The target is a bacterial FlgD/Vpr Ig-like domain-containing protein, of which the sequence here may be a single domain. Its binding site spans several β-strands and their adjoining loops, and the binder is an antibody Fv. Every structure and binding effect described here comes from computation, not measurement.

Target: MEYDLSRSDVVSLTVVDLLGRQVRTLVFATQEPGRYMMVWDARDDAGQNLPSGMYLYRLRTGSSVLIKKMTLLK

Starting antibody: VH: EVKLLESGPGLVQPSQTLSLTCTVSGFTPDWYIDSWVRQPPGKGLEWIAAIVGDVPFGYNSALKSRLSINRDTSKSQVFLKMNSLQTEDTAIYFCTRVLIGSIRDYWGPGTMVTVSS VL: DIQMTQSPPSLSASLGDKVTITCQASQDISNFLAWYQQKPGKAPRQLIRYASELALGTPSRFSGSGSGRDFSFSISNVASEDIASYYCLQLSGDGTFGAGTKLEIK

Structure prediction before any mutation:
């Protein structure tokens, strides 16, 4: 996941599964302007490997929201 | 008290397009998944599709080519369109919502759609 | 397309019995399976998610187990309010319900 910030903003990047469980918070912080690259290691917040399946992630930056699908294969 | 209510045309003719609306009240979401499910009379549940934000997913592959699912968050509404209706599309149509991070789902009471000449 | 084979299609039980319903997926779906209850004339309600986790308000006499392709749902100490149809749902990518099991009390 790659994103640009043009201004300082509170960034939230979370991963959910299709049944509605929030499995990972990758970012929840105020970030300065810049370009960011986030790689999900397919682990939940407890560090456990997640099973194969489809997941959704949401990037929230201020008033902007981006949601994308991804498939985890093992 | 989250409440969901489906609304639609009731009776439609074959080959027409079905338009259904799910209106949600009593909700202050961070984020959530909305889904459509149908049930033909006397038969079991059939999954249709889901949406999160503006991203549809989870399509029933047999219906995918005829479906469009959208939402209008300013009106707390979720929409389903289904083209090329046939009599086999006669069913009760339900909308349902799952809050992300919650252990509870919410369902509307369903709306009957009859496809008949 | 993932198919869900649910058994039995109907089931008759006495009050206090234990009943078991099964679902088999045509491919590995990990634990992305939920169980739903639908009472006559009502909307469905999720009872179990992730194969074994009770949803909010689900009585402890309901249980689920399984992973991969084979899943079980059980009601211990069946009560009259358990008269309903029960469905499994897989949502590992596309969504699919099992055909359902109608539970009656004899």
């Amino acid at each position: 996941m790659e994103y640009d910030l043009s201004r300082s903003d509170v960034v939230s990047l979370t991963v959910v599964d299709l049944l509605g469980r929030q499995v990972r918070t990758l970012v929840f912080a105020t970030q300065e302007p810049g370009r960011y690259m986030m790689v999900w290691d397919a682990r939940d917040d407890a560090g456990q490997n997640l099973p194969s399946g489809m997941y959704l992630y949401r990037l929230r930056t201020g008033s902007s929201v981006l949601i994308k699908k991804m498939t985890l294969l093992k | 008290e989250v409440k969901l209510l489906e609304s639609g045309p009731g009776l439609v003719q074959p080959s027409q397009t079905l338009s259904l609306t799910c209106t949600v009240s009593g909700f202050t979401p961070d984020w959530y998944i909305d889904s459509w499910v149908r049930q033909p009379p006397g038969k079991g549940l059939e999954w249709i599709a889901a949406i999160v934000g503006d991203v549809p997913f989870g399509y029933n592959s047999a219906l995918k080519s005829r479906l469009s699912i959208n939402r209008d968050t300013s009106k707390s509404q979720v929409f389903l369109k289904m083209n090329s209706l046939q009599t086999e599309d006669t069913a009760i149509y339900f909308c349902t919502r799952v809050l992300i991070g919650s252990i509870r789902d919410y369902w509307g009471p369903g709306t009957m759609v009859t496809v008949s000449s | 397309d993932i198919q869900m084979t649910q058994s039995p299609p109907s089931l008759s039980a006495s009050l206090g019995d234990k009943v078991t319903i099964t679902c088999q997926a045509s491919q590995d779906i990990s634990n992305f399976l939920a169980w739903y209850q639908q009472k006559p004339g009502k909307a469905p309600r999720q009872l179990i998610r992730y194969a074994s986790e009770l949803a909010l308000g689900t009585p402890s006499r309901f249980s689920g187990s399984g992973s991969g392709r084979d899943f079980s749902f059980s009601i211990s100490n069946v009560a009259s309010e358990d008269i309903a149809s029960y469905y499994c749902l897989q949502l590992s990518g596309d969504g699919t319900f099992g055909a359902g099991t109608k539970l009656e009390i004899k």

Numbering is sequential along each chain rather than by an antibody scheme. Antibody residues are labelled heavy or light, and all others belong to the target. At the outset, the heavy chain covers the strand residues Val16, Leu56, Arg58 and Ile67, the light chain covers Pro51 to Tyr55, and both meet the turn from Asp17 to Arg21. The starting antibody is the first running best.

## Variant 1: heavy 53

Heavy Gly53→Glu is predicted to boost binding. The glycine in CDR-H2 only grazes Ile67, whereas glutamate packs against both Val65 and Ile67, plausibly through the nonpolar stem of its side chain. Heavy Ile33 also gains contact with Leu18. This variant becomes the running best.

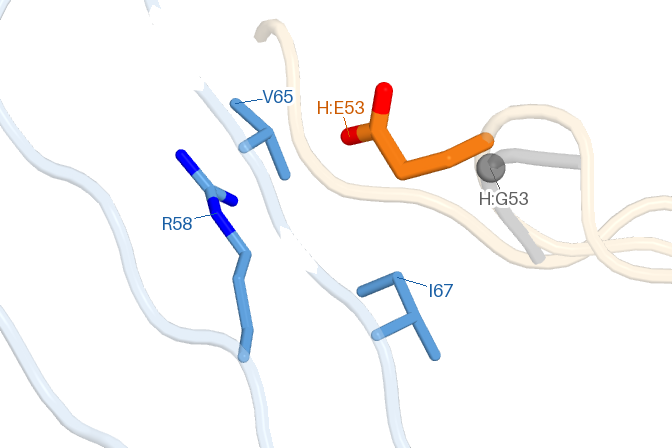
Heavy Gly53→Glu beside Arg58, Val65 and Ile67, with the old side chain gray, the new one orange and target residues blue. Each close-up shows one of several predicted models, with close polar atoms joined by dashes; the text follows the consensus of the predictions, so the two can differ.

## Variant 2: heavy 101

Heavy Gly101→Lys is strongly disfavored by the calculation. The glycine in CDR-H3 forms a backbone-to-backbone hydrogen bond with Gly20; lysine loses it and merely brushes Gln22. The salt bridges from heavy Asp30 to Arg58 and Arg60 also disappear, suggesting a disturbance that spreads beyond the loop.

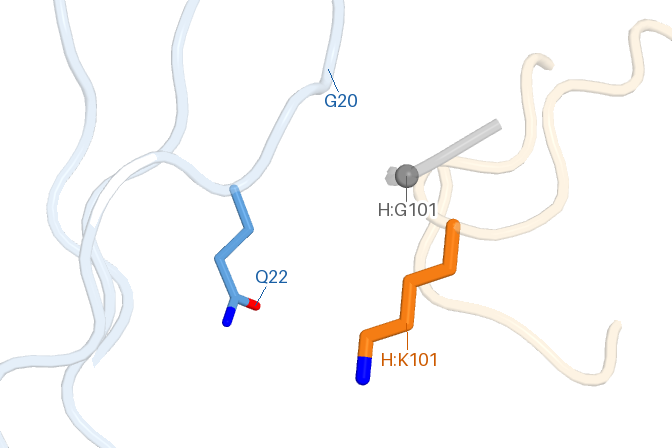
Heavy Gly101→Lys with Gly20 and Gln22.

## Variant 3: heavy 52 and 99, light 50

With heavy Val52→Gly/heavy Leu99→Arg/light Tyr50→Leu, predicted affinity is far lower. In the running best, heavy Val52 packs on Leu56 and Ile67, heavy Leu99 grazes Gly20, and light Tyr50 lies against Asp17, Leu19 and Arg21, hydrogen-bonding to Asp17 and the Arg21 backbone. The variant cannot be placed reliably on the target, so its contacts are unknown and no single replacement can be blamed.

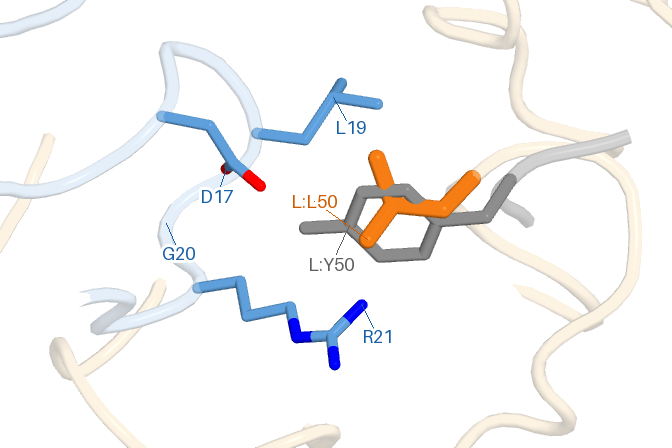
Light Tyr50→Leu with the Asp17 to Arg21 turn.

## Variant 4: light 32

Light Phe32→Tyr is predicted to be neutral. The CDR-L1 ring still packs on Asp17, Pro51 and Tyr55, and its new hydroxyl allows a hydrogen bond to Tyr55. That bond brings no net gain, perhaps because a hydroxyl must give up water to form it. The running best keeps phenylalanine.

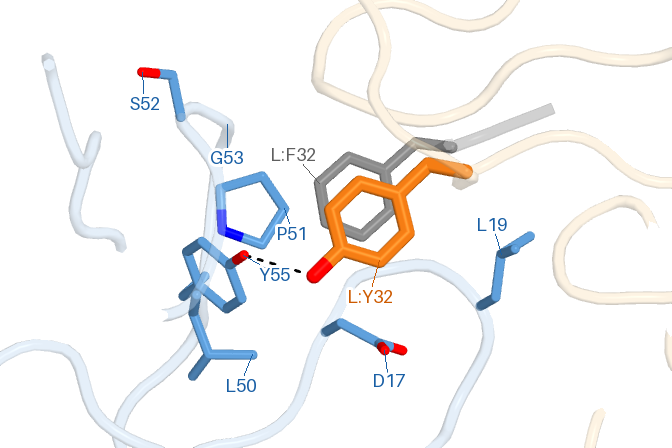
Light Phe32→Tyr among target residues including Asp17, Pro51 and Tyr55.

## Variant 5: heavy 31 and 98

Heavy Trp31→Tyr/heavy Val98→Phe ranks lower. Tryptophan in CDR-H1 spans Val16, Arg58 and Ile67, but the smaller tyrosine no longer reaches Ile67. Phenylalanine adds Leu19 to the valine's contact with Gly20. Reduced coverage of the strands is a plausible cause, although crowding by the new CDR-H3 ring cannot be excluded.

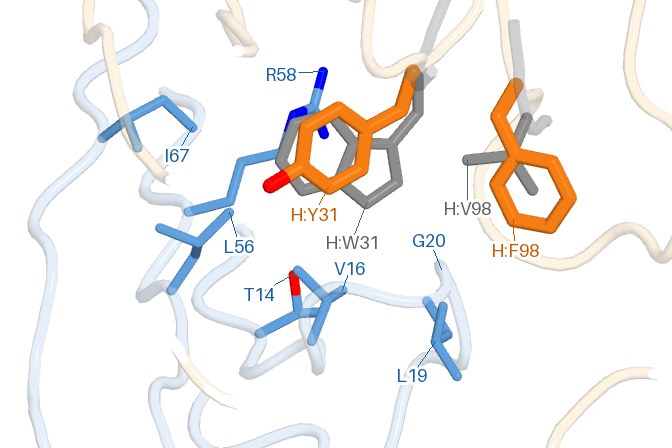
Heavy Trp31→Tyr/heavy Val98→Phe with target residues including Val16, Leu19, Gly20, Arg58 and Ile67.

## Variant 6: heavy 57

Heavy Phe57→Gln is predicted to diminish binding. The CDR-H2 phenylalanine rests on Leu18 and Leu56, while glutamine retains only Leu56. A flexible, polar side chain is probably a poor substitute for a flat hydrophobic ring across two leucines.

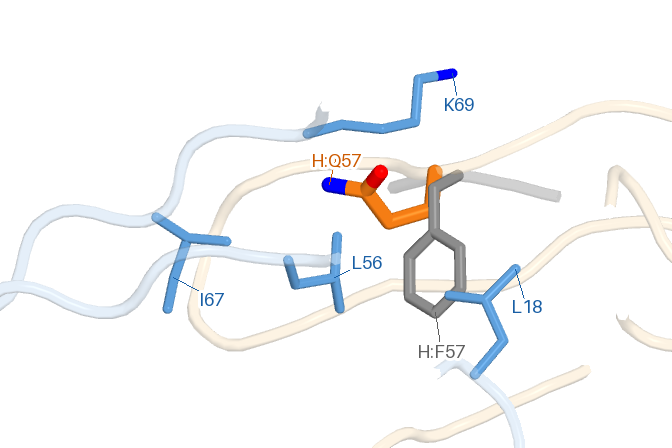
Heavy Phe57→Gln with Leu18, Leu56, Ile67 and Lys69.

## Variant 7: heavy 30 and 52, light 50

The calculation disfavors heavy Asp30→Gln/heavy Val52→Ile/light Tyr50→Ala. Uncharged glutamine forfeits the salt bridges to Arg58 and Arg60, while isoleucine preserves the valine's packing on Leu56 and Ile67. Alanine in CDR-L2 still touches Arg21 but loses the tyrosine's hydrogen bonds and its packing on Asp17 and Leu19. Either set of losses could account for the result.

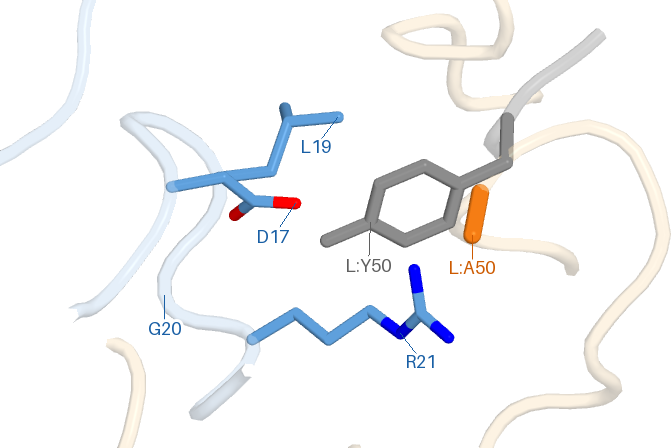
Light Tyr50→Ala with Asp17, Leu19, Gly20 and Arg21.

## Variant 8: heavy 33 and 98, light 50

Heavy Ile33→Met/heavy Val98→Leu/light Tyr50→Val is predicted to be highly deleterious. Methionine contacts Gly20 instead of Leu18, leucine only skims the turn where valine packed on Gly20, and light Val50 keeps Arg21 alone. The backbone bond from heavy Gly101 to Gly20 also breaks. Both chains thus appear to loosen their hold on the same turn.

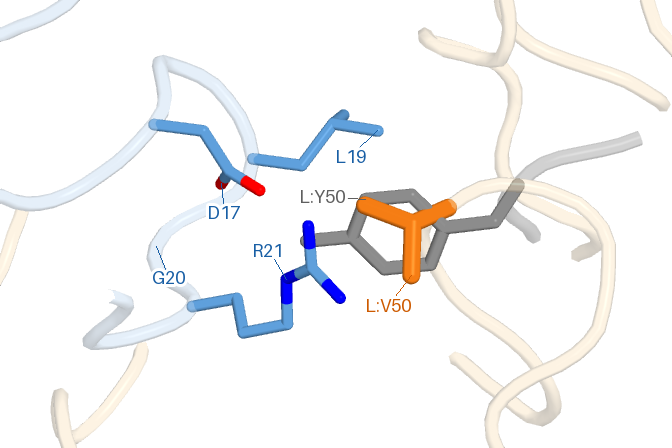
Light Tyr50→Val with Asp17, Leu19, Gly20 and Arg21.

## Variant 9: heavy 30 and 100

Predicted affinity is lower for heavy Asp30→Trp/heavy Ile100→Tyr. Tryptophan gives up the arginine salt bridges and finds no stable contact in return. In CDR-H3, isoleucine sits against Val16 and Gly20, whereas tyrosine packs on Gln22 instead. The ring may be too large for that space, but the two effects cannot be separated.

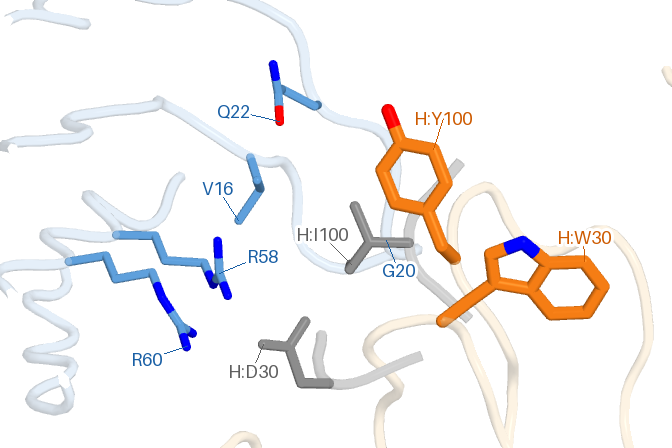
Heavy Asp30→Trp/heavy Ile100→Tyr with Val16, Gly20, Gln22, Arg58 and Arg60.

## Variant 10: heavy 33 and 57, light 30

Heavy Ile33→Leu/heavy Phe57→Tyr/light Ser30→Asn ranks below the running best. Leucine makes only glancing contact where isoleucine packed on Leu18, and tyrosine keeps Leu18 but loses Leu56. Asparagine stays on Pro51 and adds a hydrogen bond to the Ser52 backbone, apparently too little to compensate. As in variant 6, heavy position 57 no longer covers both leucines.

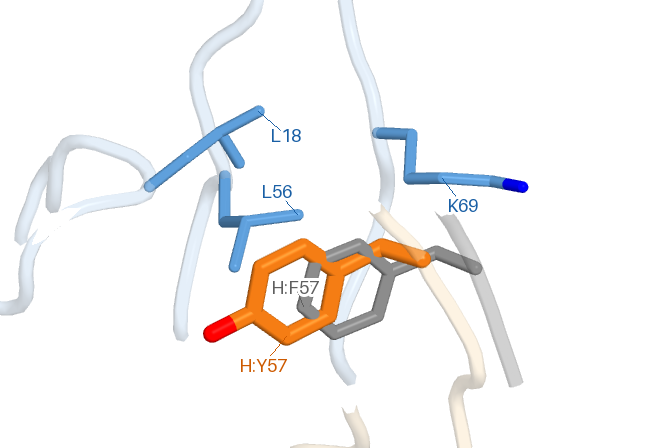
Heavy Phe57→Tyr with Leu18, Leu56 and Lys69.

## Variant 11: heavy 32 and 105

Heavy Tyr32→His/heavy Asp105→Glu is predicted to be beneficial. Neither position, in CDR-H1 and CDR-H3 respectively, makes steady contact with the target before or after, so direct contacts do not explain the gain. Heavy Ile103 does newly pack on Gly20 and Arg21, which may reflect a shift in CDR-H3, although the same contacts arise in the neutral variant 4. Both replacements enter the running best.

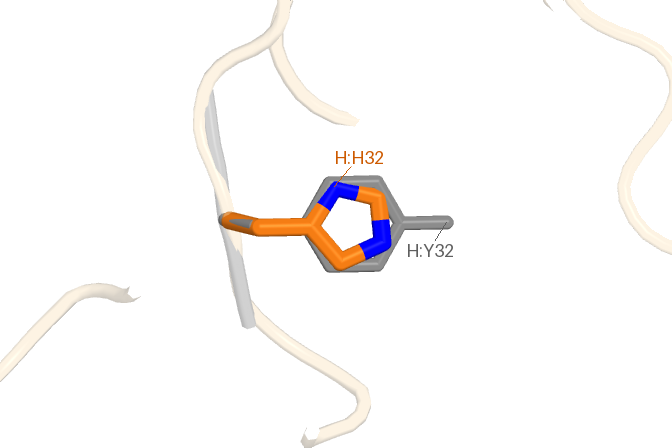
Heavy Tyr32→His, with no target residue near enough to be drawn.

## Variant 12: heavy 101, light 51 and 94

Heavy Gly101→Lys/light Ala51→Thr/light Asp94→Asn leaves predicted affinity essentially unchanged. Here lysine preserves the backbone bond to Gly20 and also packs on Gln22. Light position 51 remains out of contact, and light Asn94 comes just within reach of Met54. Lysine therefore seems tolerable when the backbone bond survives. None of these replacements is carried forward.

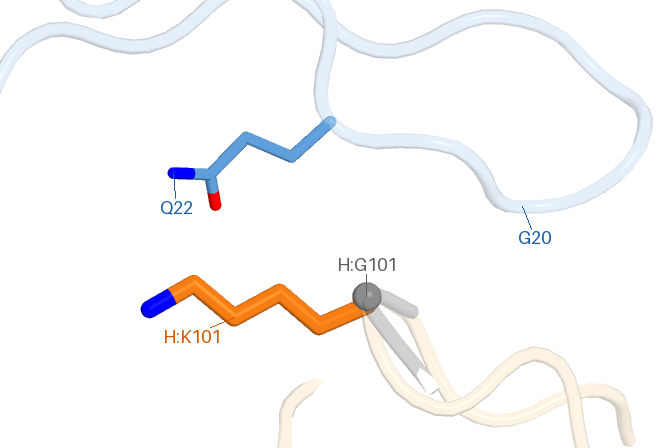
Heavy Gly101→Lys with Gly20 and Gln22.

## Variant 13: heavy 101

Heavy Gly101→Lys, made alone on the current running best, is predicted to diminish binding. As in variant 2, the Gly20 bond is lost and lysine only grazes Gln22. Heavy Ile103 also leaves Gly20, and heavy Val52 leaves Leu56. The contrast with variant 12 suggests that the placement of the loop matters more than the side chain itself.

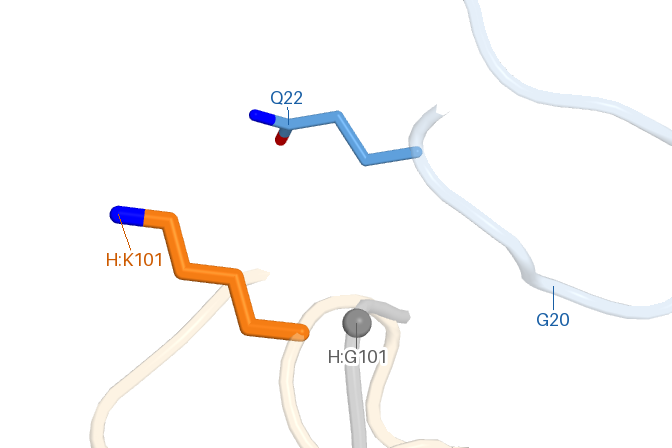
Heavy Gly101→Lys beside Gly20 and Gln22.

## Variant 14: light 50

Light Tyr50→Gln ranks far lower. Glutamine still hydrogen-bonds to Asp17 and touches Arg21, but loses the packing on Asp17 and Leu19 and the bond to the Arg21 backbone. The backbone bond between light Ser92 and Met54 goes too. This isolated replacement suggests that a polar partner for Asp17 is insufficient without the broad ring that lies along the turn.

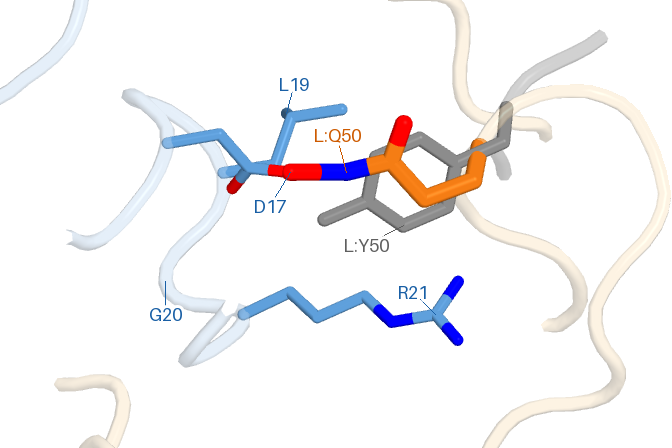
Light Tyr50→Gln with Asp17, Leu19, Gly20 and Arg21.

## Variant 15: heavy 53

The reversion heavy Glu53→Gly is predicted to be neutral. Packing on Val65 and Ile67 gives way to a faint contact with Ile67, while light Leu91 gains Leu18. The advantage seen in variant 1 may therefore depend on the surrounding sequence. Glutamate stays in the running best.

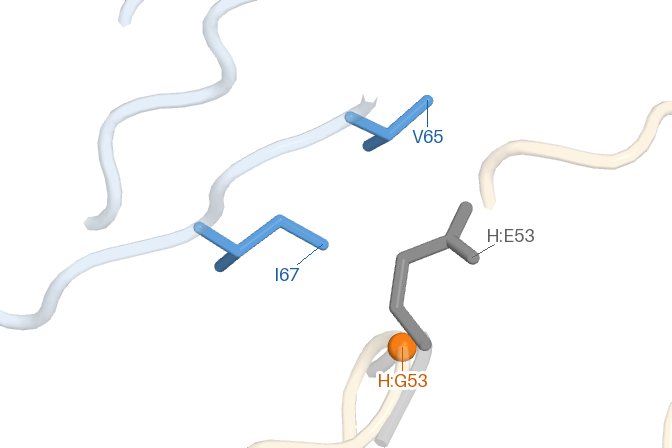
Heavy Glu53→Gly with Val65 and Ile67.

## Variant 16: heavy 100, light 50 and 93

Heavy Ile100→Gly/light Tyr50→Val/light Gly93→Ala is disfavored by the calculation. Glycine loses Val16 and hardly reaches Gly20, and valine again retains only Arg21. Alanine in CDR-L3 grazes Leu18 and Met54, much as glycine did. Removing two large side chains from around the turn is the likeliest explanation.

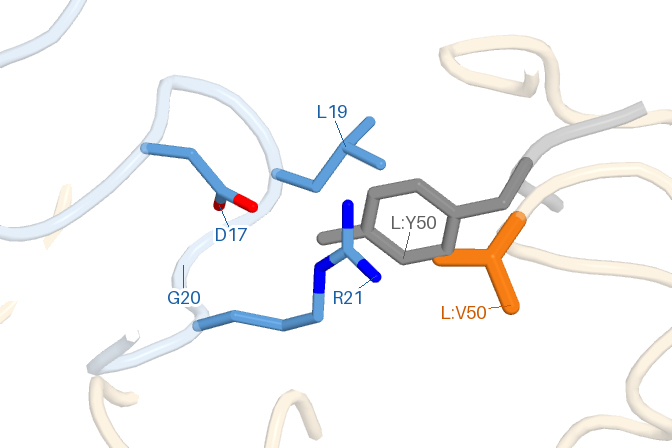
Light Tyr50→Val beside Asp17, Leu19, Gly20 and Arg21.

## Variant 17: heavy 52, 99 and 101

For heavy Val52→Thr/heavy Leu99→Ile/heavy Gly101→Lys, predicted affinity is higher. Threonine keeps Ile67 but releases Leu56, isoleucine grazes Gly20 as leucine did, and lysine maintains the backbone bond to Gly20. Next to the threonine, heavy Glu53 now packs on Arg58 and forms a salt bridge with it. That charge pair may underlie the gain, but no single replacement can be credited. All three are kept.

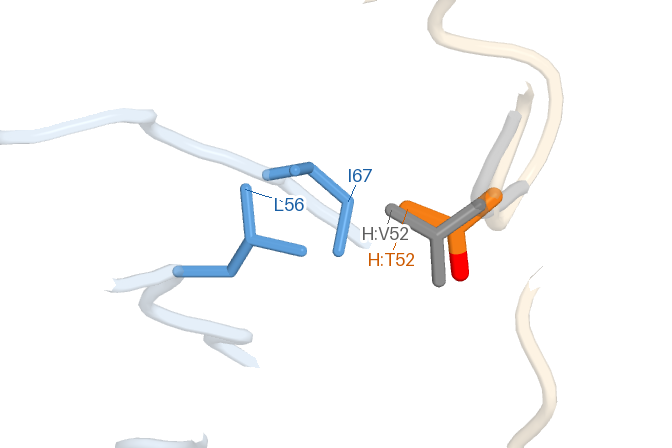
Heavy Val52→Thr with Leu56 and Ile67.

## What the target asks of a binder

Variant 17 is the best overall, ranking far above the start with a confidently modelled interface. It carries heavy Tyr32→His/Val52→Thr/Gly53→Glu/Leu99→Ile/Gly101→Lys/Asp105→Glu and an unchanged light chain.

Final antibody: VH: EVKLLESGPGLVQPSQTLSLTCTVSGFTPDWHIDSWVRQPPGKGLEWIAAITEDVPFGYNSALKSRLSINRDTSKSQVFLKMNSLQTEDTAIYFCTRVIIKSIREYWGPGTMVTVSS VL: DIQMTQSPPSLSASLGDKVTITCQASQDISNFLAWYQQKPGKAPRQLIRYASELALGTPSRFSGSGSGRDFSFSISNVASEDIASYYCLQLSGDGTFGAGTKLEIK

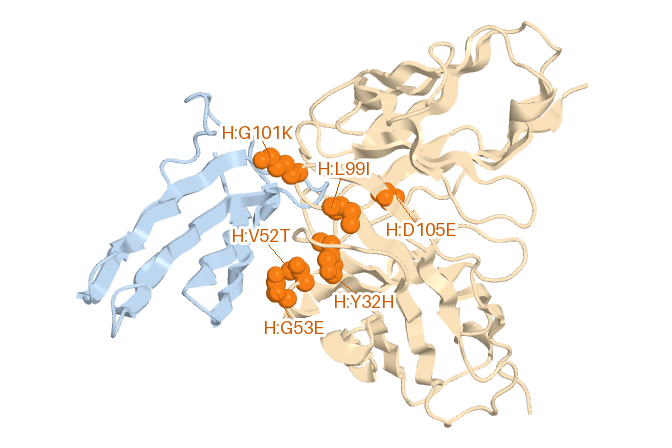
The final complex, with the target pale blue, the antibody pale orange and side chains that differ from the start as orange spheres.

The predictions favor a close hold on the Asp17 to Arg21 turn. Light position 50 is best served by tyrosine, which supplies both ring packing and hydrogen bonds; every variant that replaces it ranks lower. In CDR-H3, a branched aliphatic residue at heavy 100 fits against Val16 and Gly20, and heavy 101 should keep its backbone bond to Gly20. Lysine there is acceptable only in the combinations that preserve this bond.

On the strands, the calculation favors phenylalanine at heavy 57 across Leu18 and Leu56 and, less certainly, tryptophan at heavy 31 reaching from Val16 to Ile67. An acidic partner for Arg58 also appears useful: heavy Asp30 provides it at the start, and heavy Glu53 in the final model. Light position 32 accepts either phenylalanine or tyrosine against Pro51 and Tyr55.

The changes to avoid are those that shrink the aromatic contacts, put polar groups on the leucine patch or pull CDR-H3 off Gly20. An added hydrogen bond at the edge of the site does not by itself raise predicted affinity.